# A helical minibinder against a Metallibacterium phosphatase-like domain

A proline at the start of a short helix offers its nonpolar ring as a surface around which a binder's side chains can gather. It belongs to the target, the beta-lactamase hydrolase-like protein phosphatase-like domain-containing protein from Metallibacterium, paired here with a 77-residue minibinder. All structures and binding effects described, however plausible, are computed rather than measured.

Target sequence: MTTCAPRCIEGRLYCMGQPEHADLQALARKGVRRVINLRPHSELDWDEAACAATCGLEYVNIPVATPADLDRAHATALHEALQGDAPVLVHCGSANRVGALLALVATWEWGHPPEVALELGRSAGLAALEPAVRVRLGLPLD

Starting binder: MEEREERRRIRREVVELFLEEPDLVSKAYRVYDTGDYTEDEAREILRLARRSPSYRRALRFIKRNLDLFRALFEGWR

Structure prediction before any mutation:
């Protein structure tokens, strides 16, 4: 797979699909200090926690394994993991789950109107999962 | 009922089922669309269809709308 370039939101929130070792190294050089992985470890083909540690990165796993995990508990967990001043990487397989959960955080934790939260999700990588986010936020599916 | 309004309703039902019954939808999708399923999973789908009219209706709905479910599952990566 070709290199997937991260998206950067509000200065230092990096969002992408599954990083490789070189991606983690590059982000660490840009000041990232924490990697938040939304994939359950069963989806991974490497020891990402070990790799993050060699790059000097804190590793947090918030597994979003099924669509039912697009809920308040996981949004709160992500909100809490985003705290701090240093840049953070949030990733999944394709960034869709990242964008989806971030939209929920923006509404339920940060108090943004749902339409604003949806646009933030899109900026982070939300695409095919947007209908699921719309249902969760009470928006029409147009 | 207008065709546009019916398509909106179907799309919403697809998404609601995807969110509310992800295990059922995932198994059914793999059995009906991708072929990436075990014999036990296929037997479970048949057993559910035999035991429950509501599951039978859900499975028929999934089978009729595989293209919409495929789009959602492709996004799950």
């Amino acid at each position: 797979m070709t290199t997937c370039a991260p998206r950067c939101i509000e200065g230092r929130l990096y969002c992408m699909g599954q990083p490789e070792h070189a991606d983690l190294q590059a982000l660490a050089r840009k000041g990232v200090r924490r990697v938040i992985n939304l994939r359950p470890h069963s989806e991974l083909d490497w020891d990402e926690a070990a790799c993050a540690a060699t790059c000097g990165l804190e590793y947090v796993n918030i597994p979003v394994a099924t669509p039912a995990d697009l809920d308040r508990a996981h949004a709160t967990a992500l909100h809490e993991a985003l705290q701090g001043d240093a840049p953070v990487l949030v990733h999944c397989g394709s960034a869709n789950r990242v964008g989806a959960l971030l939209a929920l955080v923006a509404t339920w934790e940060w108090g943004h109107p749902p339409e604003v939260a949806l646009e933030l999700g899109r900026s982070a990588g939300l695409a095919a999962l947007e209908p699921a986010v719309r249902v969760r936020l009470g928006l029409p599916l147009d | 009922m207008e065709e546009r309004e019916e398509r909106r309703r179907i799309r919403r039902e697809v998404v609601e089922l995807f969110l509310e019954e992800p295990d059922l939808v995932s198994k059914a999708y793999r059995v009906y669309d991708t072929g990436d399923y075990t014999e036990d999973e296929a037997r479970e789908i048949l057993r559910l269809a035999r035991r429950s009219p509501s599951y039978r209706r859900a499975l028929r709905f999934i089978k009729r709308n595989l293209d919409l479910f495929r789009a959602l599952f492709e996004g799950w990566r």

This proline, target P67, meets binder F18, L19, P22 and W76. The binder's first helix also lies along target P131, A132, V135 and R136 and reaches L141, while its C-terminus forms backbone hydrogen bonds with target G93 and S94. Each variant is made from and compared with the working design, the best so far.

## Variant 1: A71->P

In the prediction, A71->P seems to help binding. Position 71, in binder helix 4, only grazes target A128 as either residue, but binder P22 gains contact with target A68. Proline restricts the backbone, so the benefit may be conformational. The substitution enters the working design.

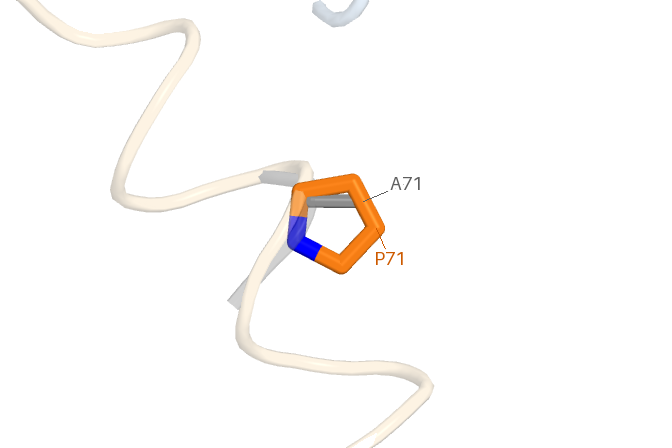
A71->P, with the old side chain gray and the new one orange; target residues, otherwise blue, are too distant to appear. Dashes in these pictures mark polar contacts in a single prediction; the description keeps to bonds found in a majority of the models.

## Variant 2: R8->L

Checked in silico, R8->L looks like a wash. Binder R8 forms a salt bridge with target D142 in the starting model but has no steady contact in the working design, so there is apparently little to lose. Leucine merely brushes D142, and arginine stays.

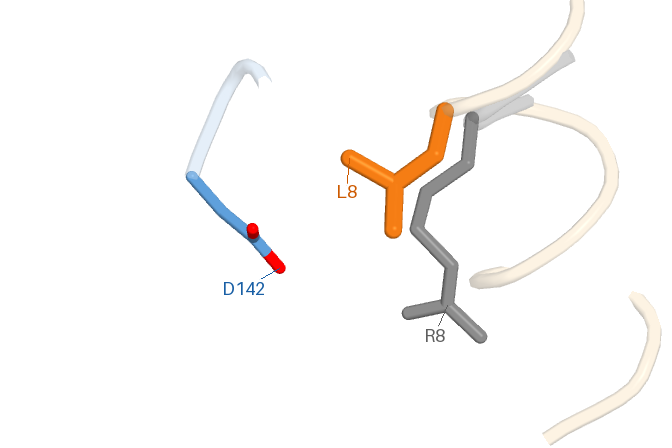
R8->L beside target D142.

## Variant 3: L19->W + L72->V + R77->Q

The expected effect of L19->W + L72->V + R77->Q is much weaker binding. In the working design, L19 sits among target P67, A132, V135 and R136, L72 skims target A128 and L129, and the R77 backbone bonds to target S94. The variant cannot be placed reliably. Tryptophan may overfill the leucine's space, though the other substitutions could share the blame.

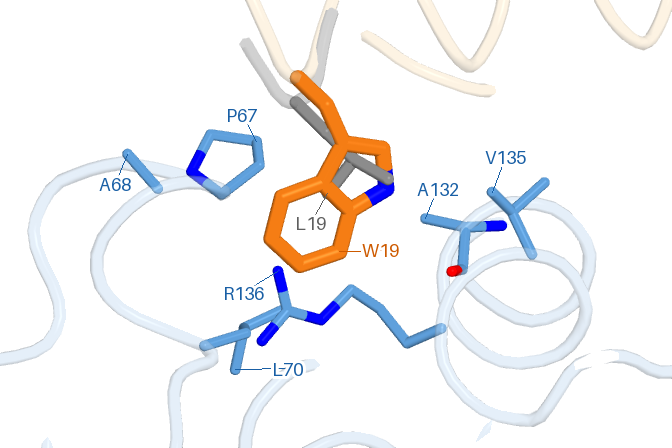
L19->W among target P67, A132, V135 and R136.

## Variant 4: V15->A + P71->E + L72->F

As modelled, V15->A + P71->E + L72->F seems to hurt binding. Alanine keeps valine's contact with target P131 but gives up A132 and V135. Phenylalanine packs against target L129, P131 and A132, a fuller engagement than leucine's, while glutamate grazes target A128 as proline does. Binder P22 loses target A68. The added packing apparently fails to offset a cost that cannot be assigned to one substitution.

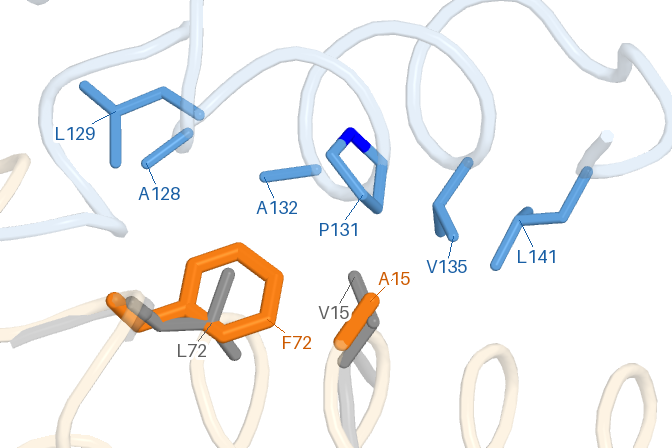
V15->A + L72->F near target L129, P131, A132 and V135.

## Variant 5: R12->K + L19->P + W76->Q

In silico, R12->K + L19->P + W76->Q looks like a severe downgrade, with no dependable bound structure. Binder W76 normally nestles against target V64 through P67, L70, R97 and L129 and hydrogen-bonds to the A65 backbone. Binder R12 bonds to the backbone of target L139. Glutamine probably cannot replace the broad indole ring, and proline at 19 may also distort helix 1.

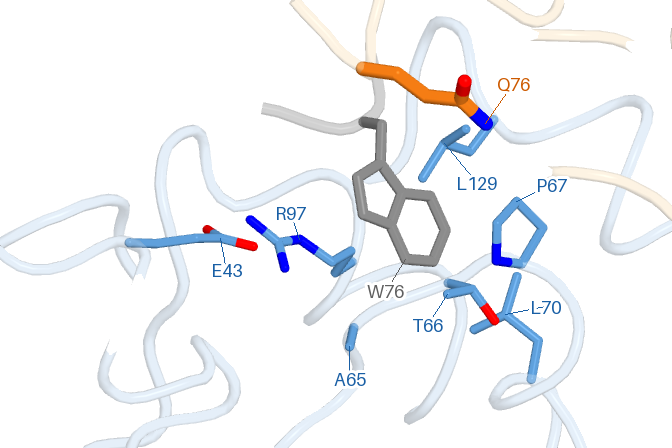
W76->Q, laid onto the earlier design's pose, with target A65, P67, L70, R97 and L129.

## Variant 6: L19->F + P22->V + L72->P

Binding is predicted to become far weaker with L19->F + P22->V + L72->P. Binder L19 and P22 both rest on target P67 beforehand, and no convincing arrangement emerges afterward. Crowding at 19 is again plausible, as is a poor fit at 22 or disruption of helix 4 by a second consecutive proline.

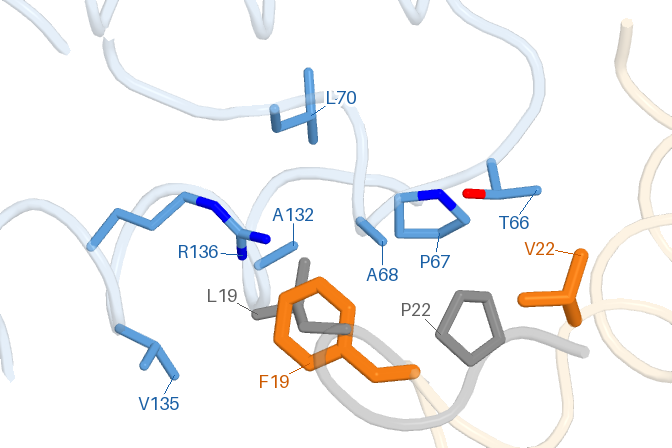
L19->F + P22->V around target T66, P67, A68 and V135.

## Variant 7: V15->A

By itself, V15->A seems not to matter for predicted binding. The smaller side chain loses target A132 and V135, but binder E16 picks up V135 and binder L72 settles against target P131. Neighbors may therefore compensate, and this substitution alone does not account for variant 4. Valine is retained.

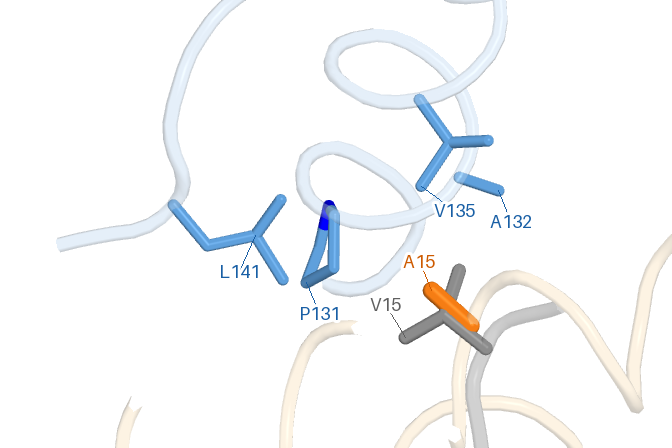
V15->A facing target P131, A132, V135 and L141.

## Variant 8: L17->A + D23->R + A42->R

Computationally, L17->A + D23->R + A42->R looks like an even trade. None of these binder positions holds a steady target contact before or after. The salt bridge between binder R8 and target D142 reappears without evident benefit, and the substitutions are set aside.

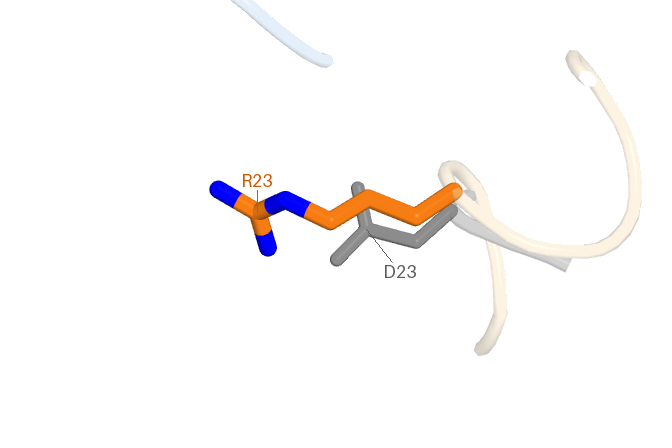
D23->R, with no target residue near enough to draw.

## Variant 9: V15->Y + P22->I + W76->L

The expected result of V15->Y + P22->I + W76->L is much weaker binding, and the binder's placement becomes uncertain. Leucine lacks both tryptophan's flat surface and its hydrogen-bond donor for target A65. Tyrosine might also crowd target P131 and A132, and isoleucine might disturb the fit against target P67.

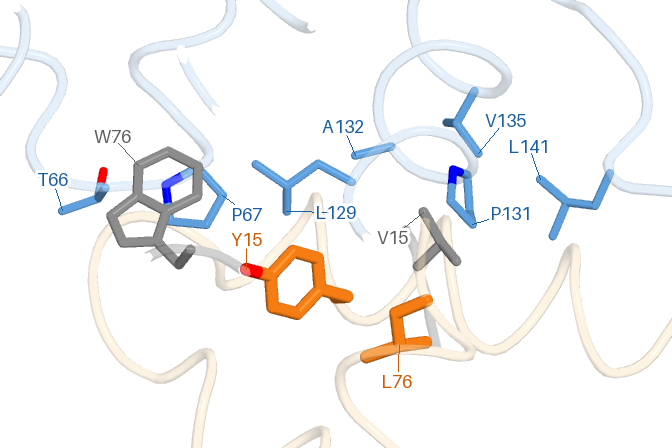
W76->L + V15->Y, laid onto the earlier design's pose, near target P67, L129, P131 and V135.

## Variant 10: S26->L + D40->E + P71->E

In the model, S26->L + D40->E + P71->E seems to hurt binding. Binder positions 26 and 40 have no steady target contact, and 71 still brushes target A128. As in variant 4, glutamate at 71 coincides with binder P22 losing target A68. That casts suspicion on removing the proline, although neither variant isolates it.

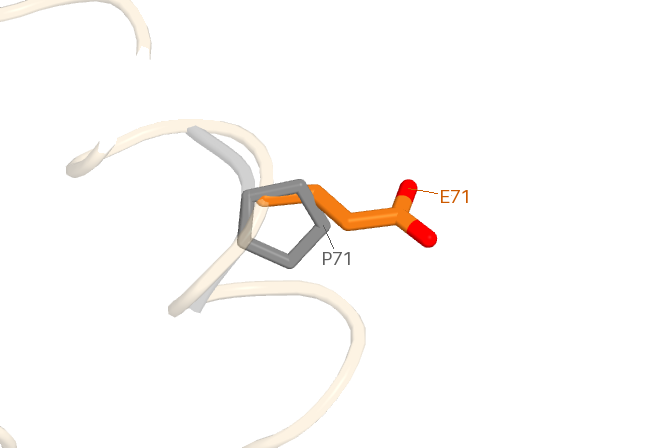
P71->E, with no target residue within drawing distance.

## Variant 11: R11->L

Tested in silico, R11->L looks neutral. Both side chains pack against target L141, suggesting that leucine can do the job of arginine's hydrocarbon stem. The working design is unchanged.

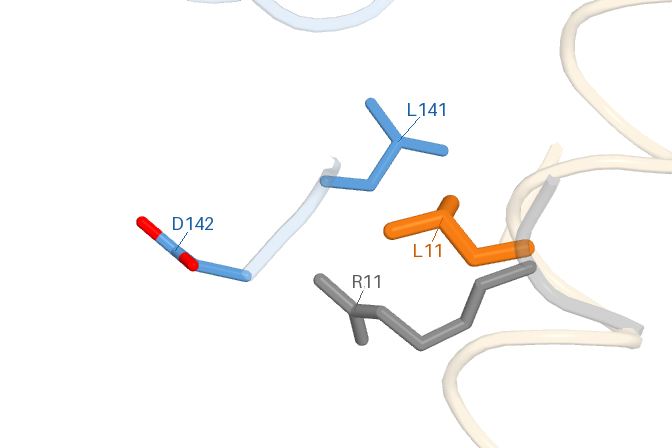
R11->L beside target L141 and D142.

## Variant 12: S26->A

With S26->A, binding is expected to be neither stronger nor weaker. Neither residue engages the target. Elsewhere, binder G75 gains a backbone hydrogen bond to target S94 while binder P22 loses target A68. Serine stays.

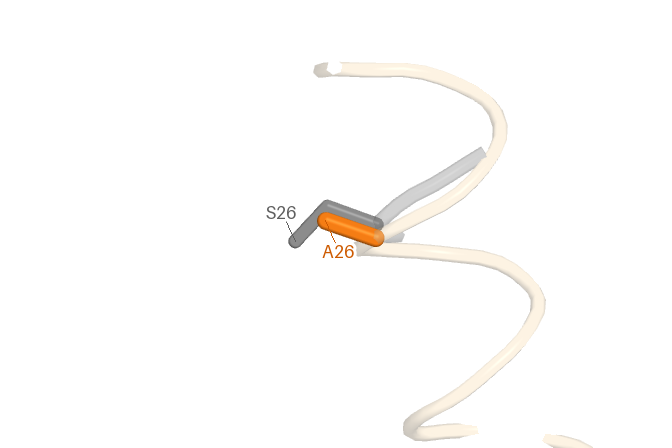
S26->A, with no target residue close enough to show.

## Variant 13: R11->L + D33->G + L46->E

Together, R11->L + D33->G + L46->E seem to help predicted binding. Binder L11 keeps the contact with target L141, and binder R12 joins it there, giving up its hydrogen bond to target L139. Positions 33 and 46 make no steady target contact. Since R11->L alone is neutral, the contacts leave the gain largely unexplained. All three substitutions enter the working design.

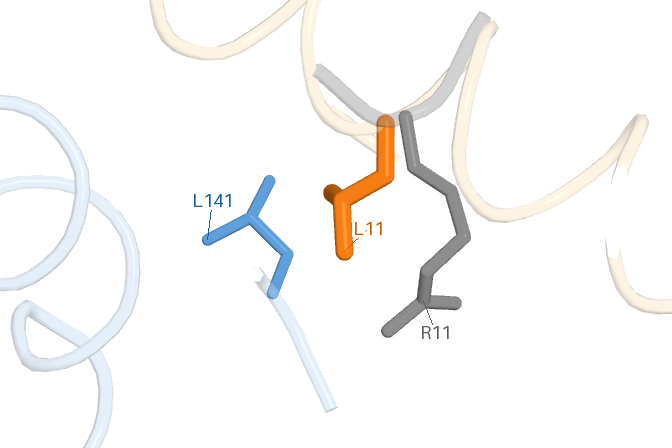
R11->L against target L141.

## Variant 14: V15->A

Computed in this new background, V15->A again looks like a wash. Alanine retains only target P131, while binder E16 reaches target V135 and binder L11 reaches P131. Compensation by neighbors remains a reasonable reading, and valine is kept.

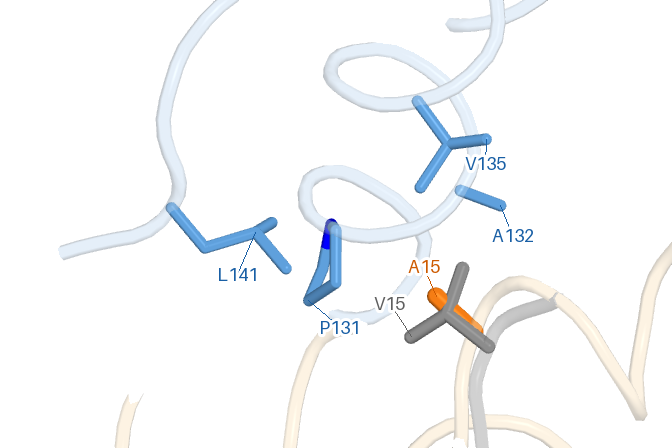
V15->A with target P131, A132, V135 and L141.

## Variant 15: W76->Y

The predicted effect of W76->Y is that binding gets far weaker. Tyrosine preserves most of the packing and hydrogen-bonds to the backbones of target V64, A65 and T66. However, it no longer reaches target L70, and binder F18 loses target L129. This single substitution suggests that extra hydrogen bonds cannot replace the nonpolar fit of the larger indole.

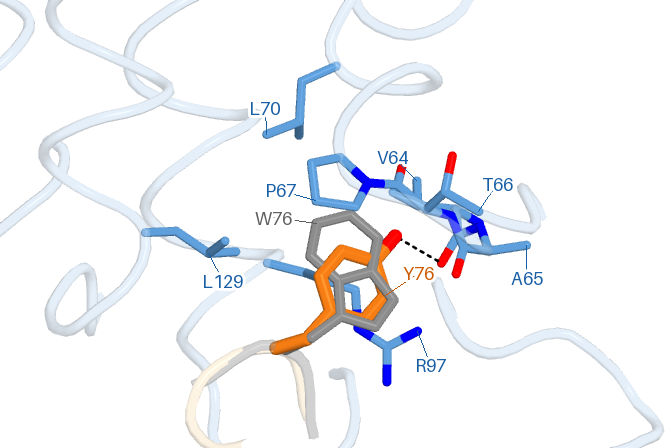
W76->Y among target V64, A65, T66, P67, L70, R97 and L129.

## Variant 16: E16->V + G75->W + W76->Q

As modelled, E16->V + G75->W + W76->Q seems to hurt binding badly, leaving no trustworthy complex. Beforehand, binder E16 lightly touches target V135, and binder G75 lies close to target S94, N96, A128 and L129. Losing W76 is a likely cause, and a tryptophan one position earlier offers no rescue and may add crowding.

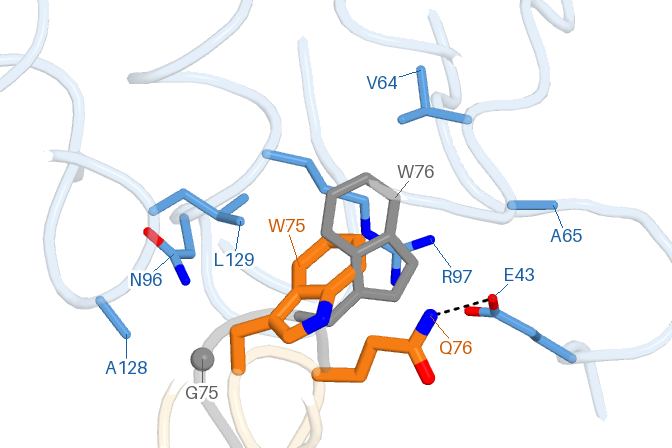
W76->Q + G75->W near target V64, A65, N96, R97 and L129.

## The final design and what the target wants

The best design is variant 13, carrying R11->L + D33->G + L46->E + A71->P. It is predicted to be far better than the start, with a confidently modelled interface.

Final binder: MEEREERRRILREVVELFLEEPDLVSKAYRVYGTGDYTEDEAREIERLARRSPSYRRALRFIKRNLDLFRPLFEGWR

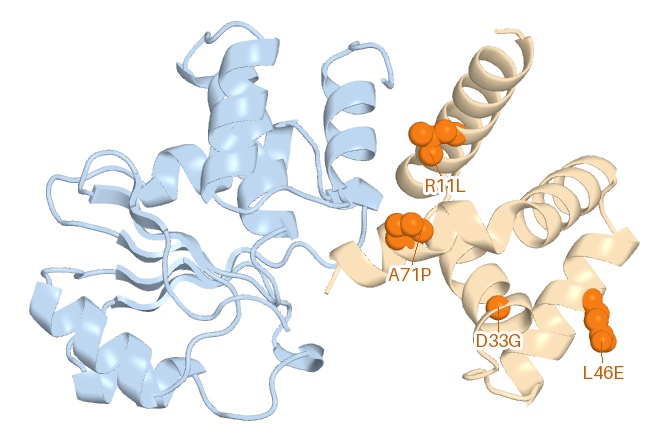
The final complex, with the target pale blue, the binder pale orange and side chains that differ from the start as orange spheres.

The predictions most clearly favor tryptophan at binder position 76, filling the space among target P67, L70, R97 and L129 while bonding to the A65 backbone. They also favor keeping leucine at 19 and proline at 22 around target P67, although these are only ever changed alongside other positions. Binder F18, never varied, adds aromatic packing there, and the R77 backbone pairs with target G93 and S94.

Proline is favored at binder position 71 despite little direct contact. Other binder positions are more forgiving: 15 accepts valine or alanine, and 8 and 11 accept arginine or leucine. G33 and E46 are supported only as a set with L11. The predictions argue against trading the indole at 76 for a smaller or more polar side chain and, less certainly, against aromatics or proline at 19 and glutamate at 71.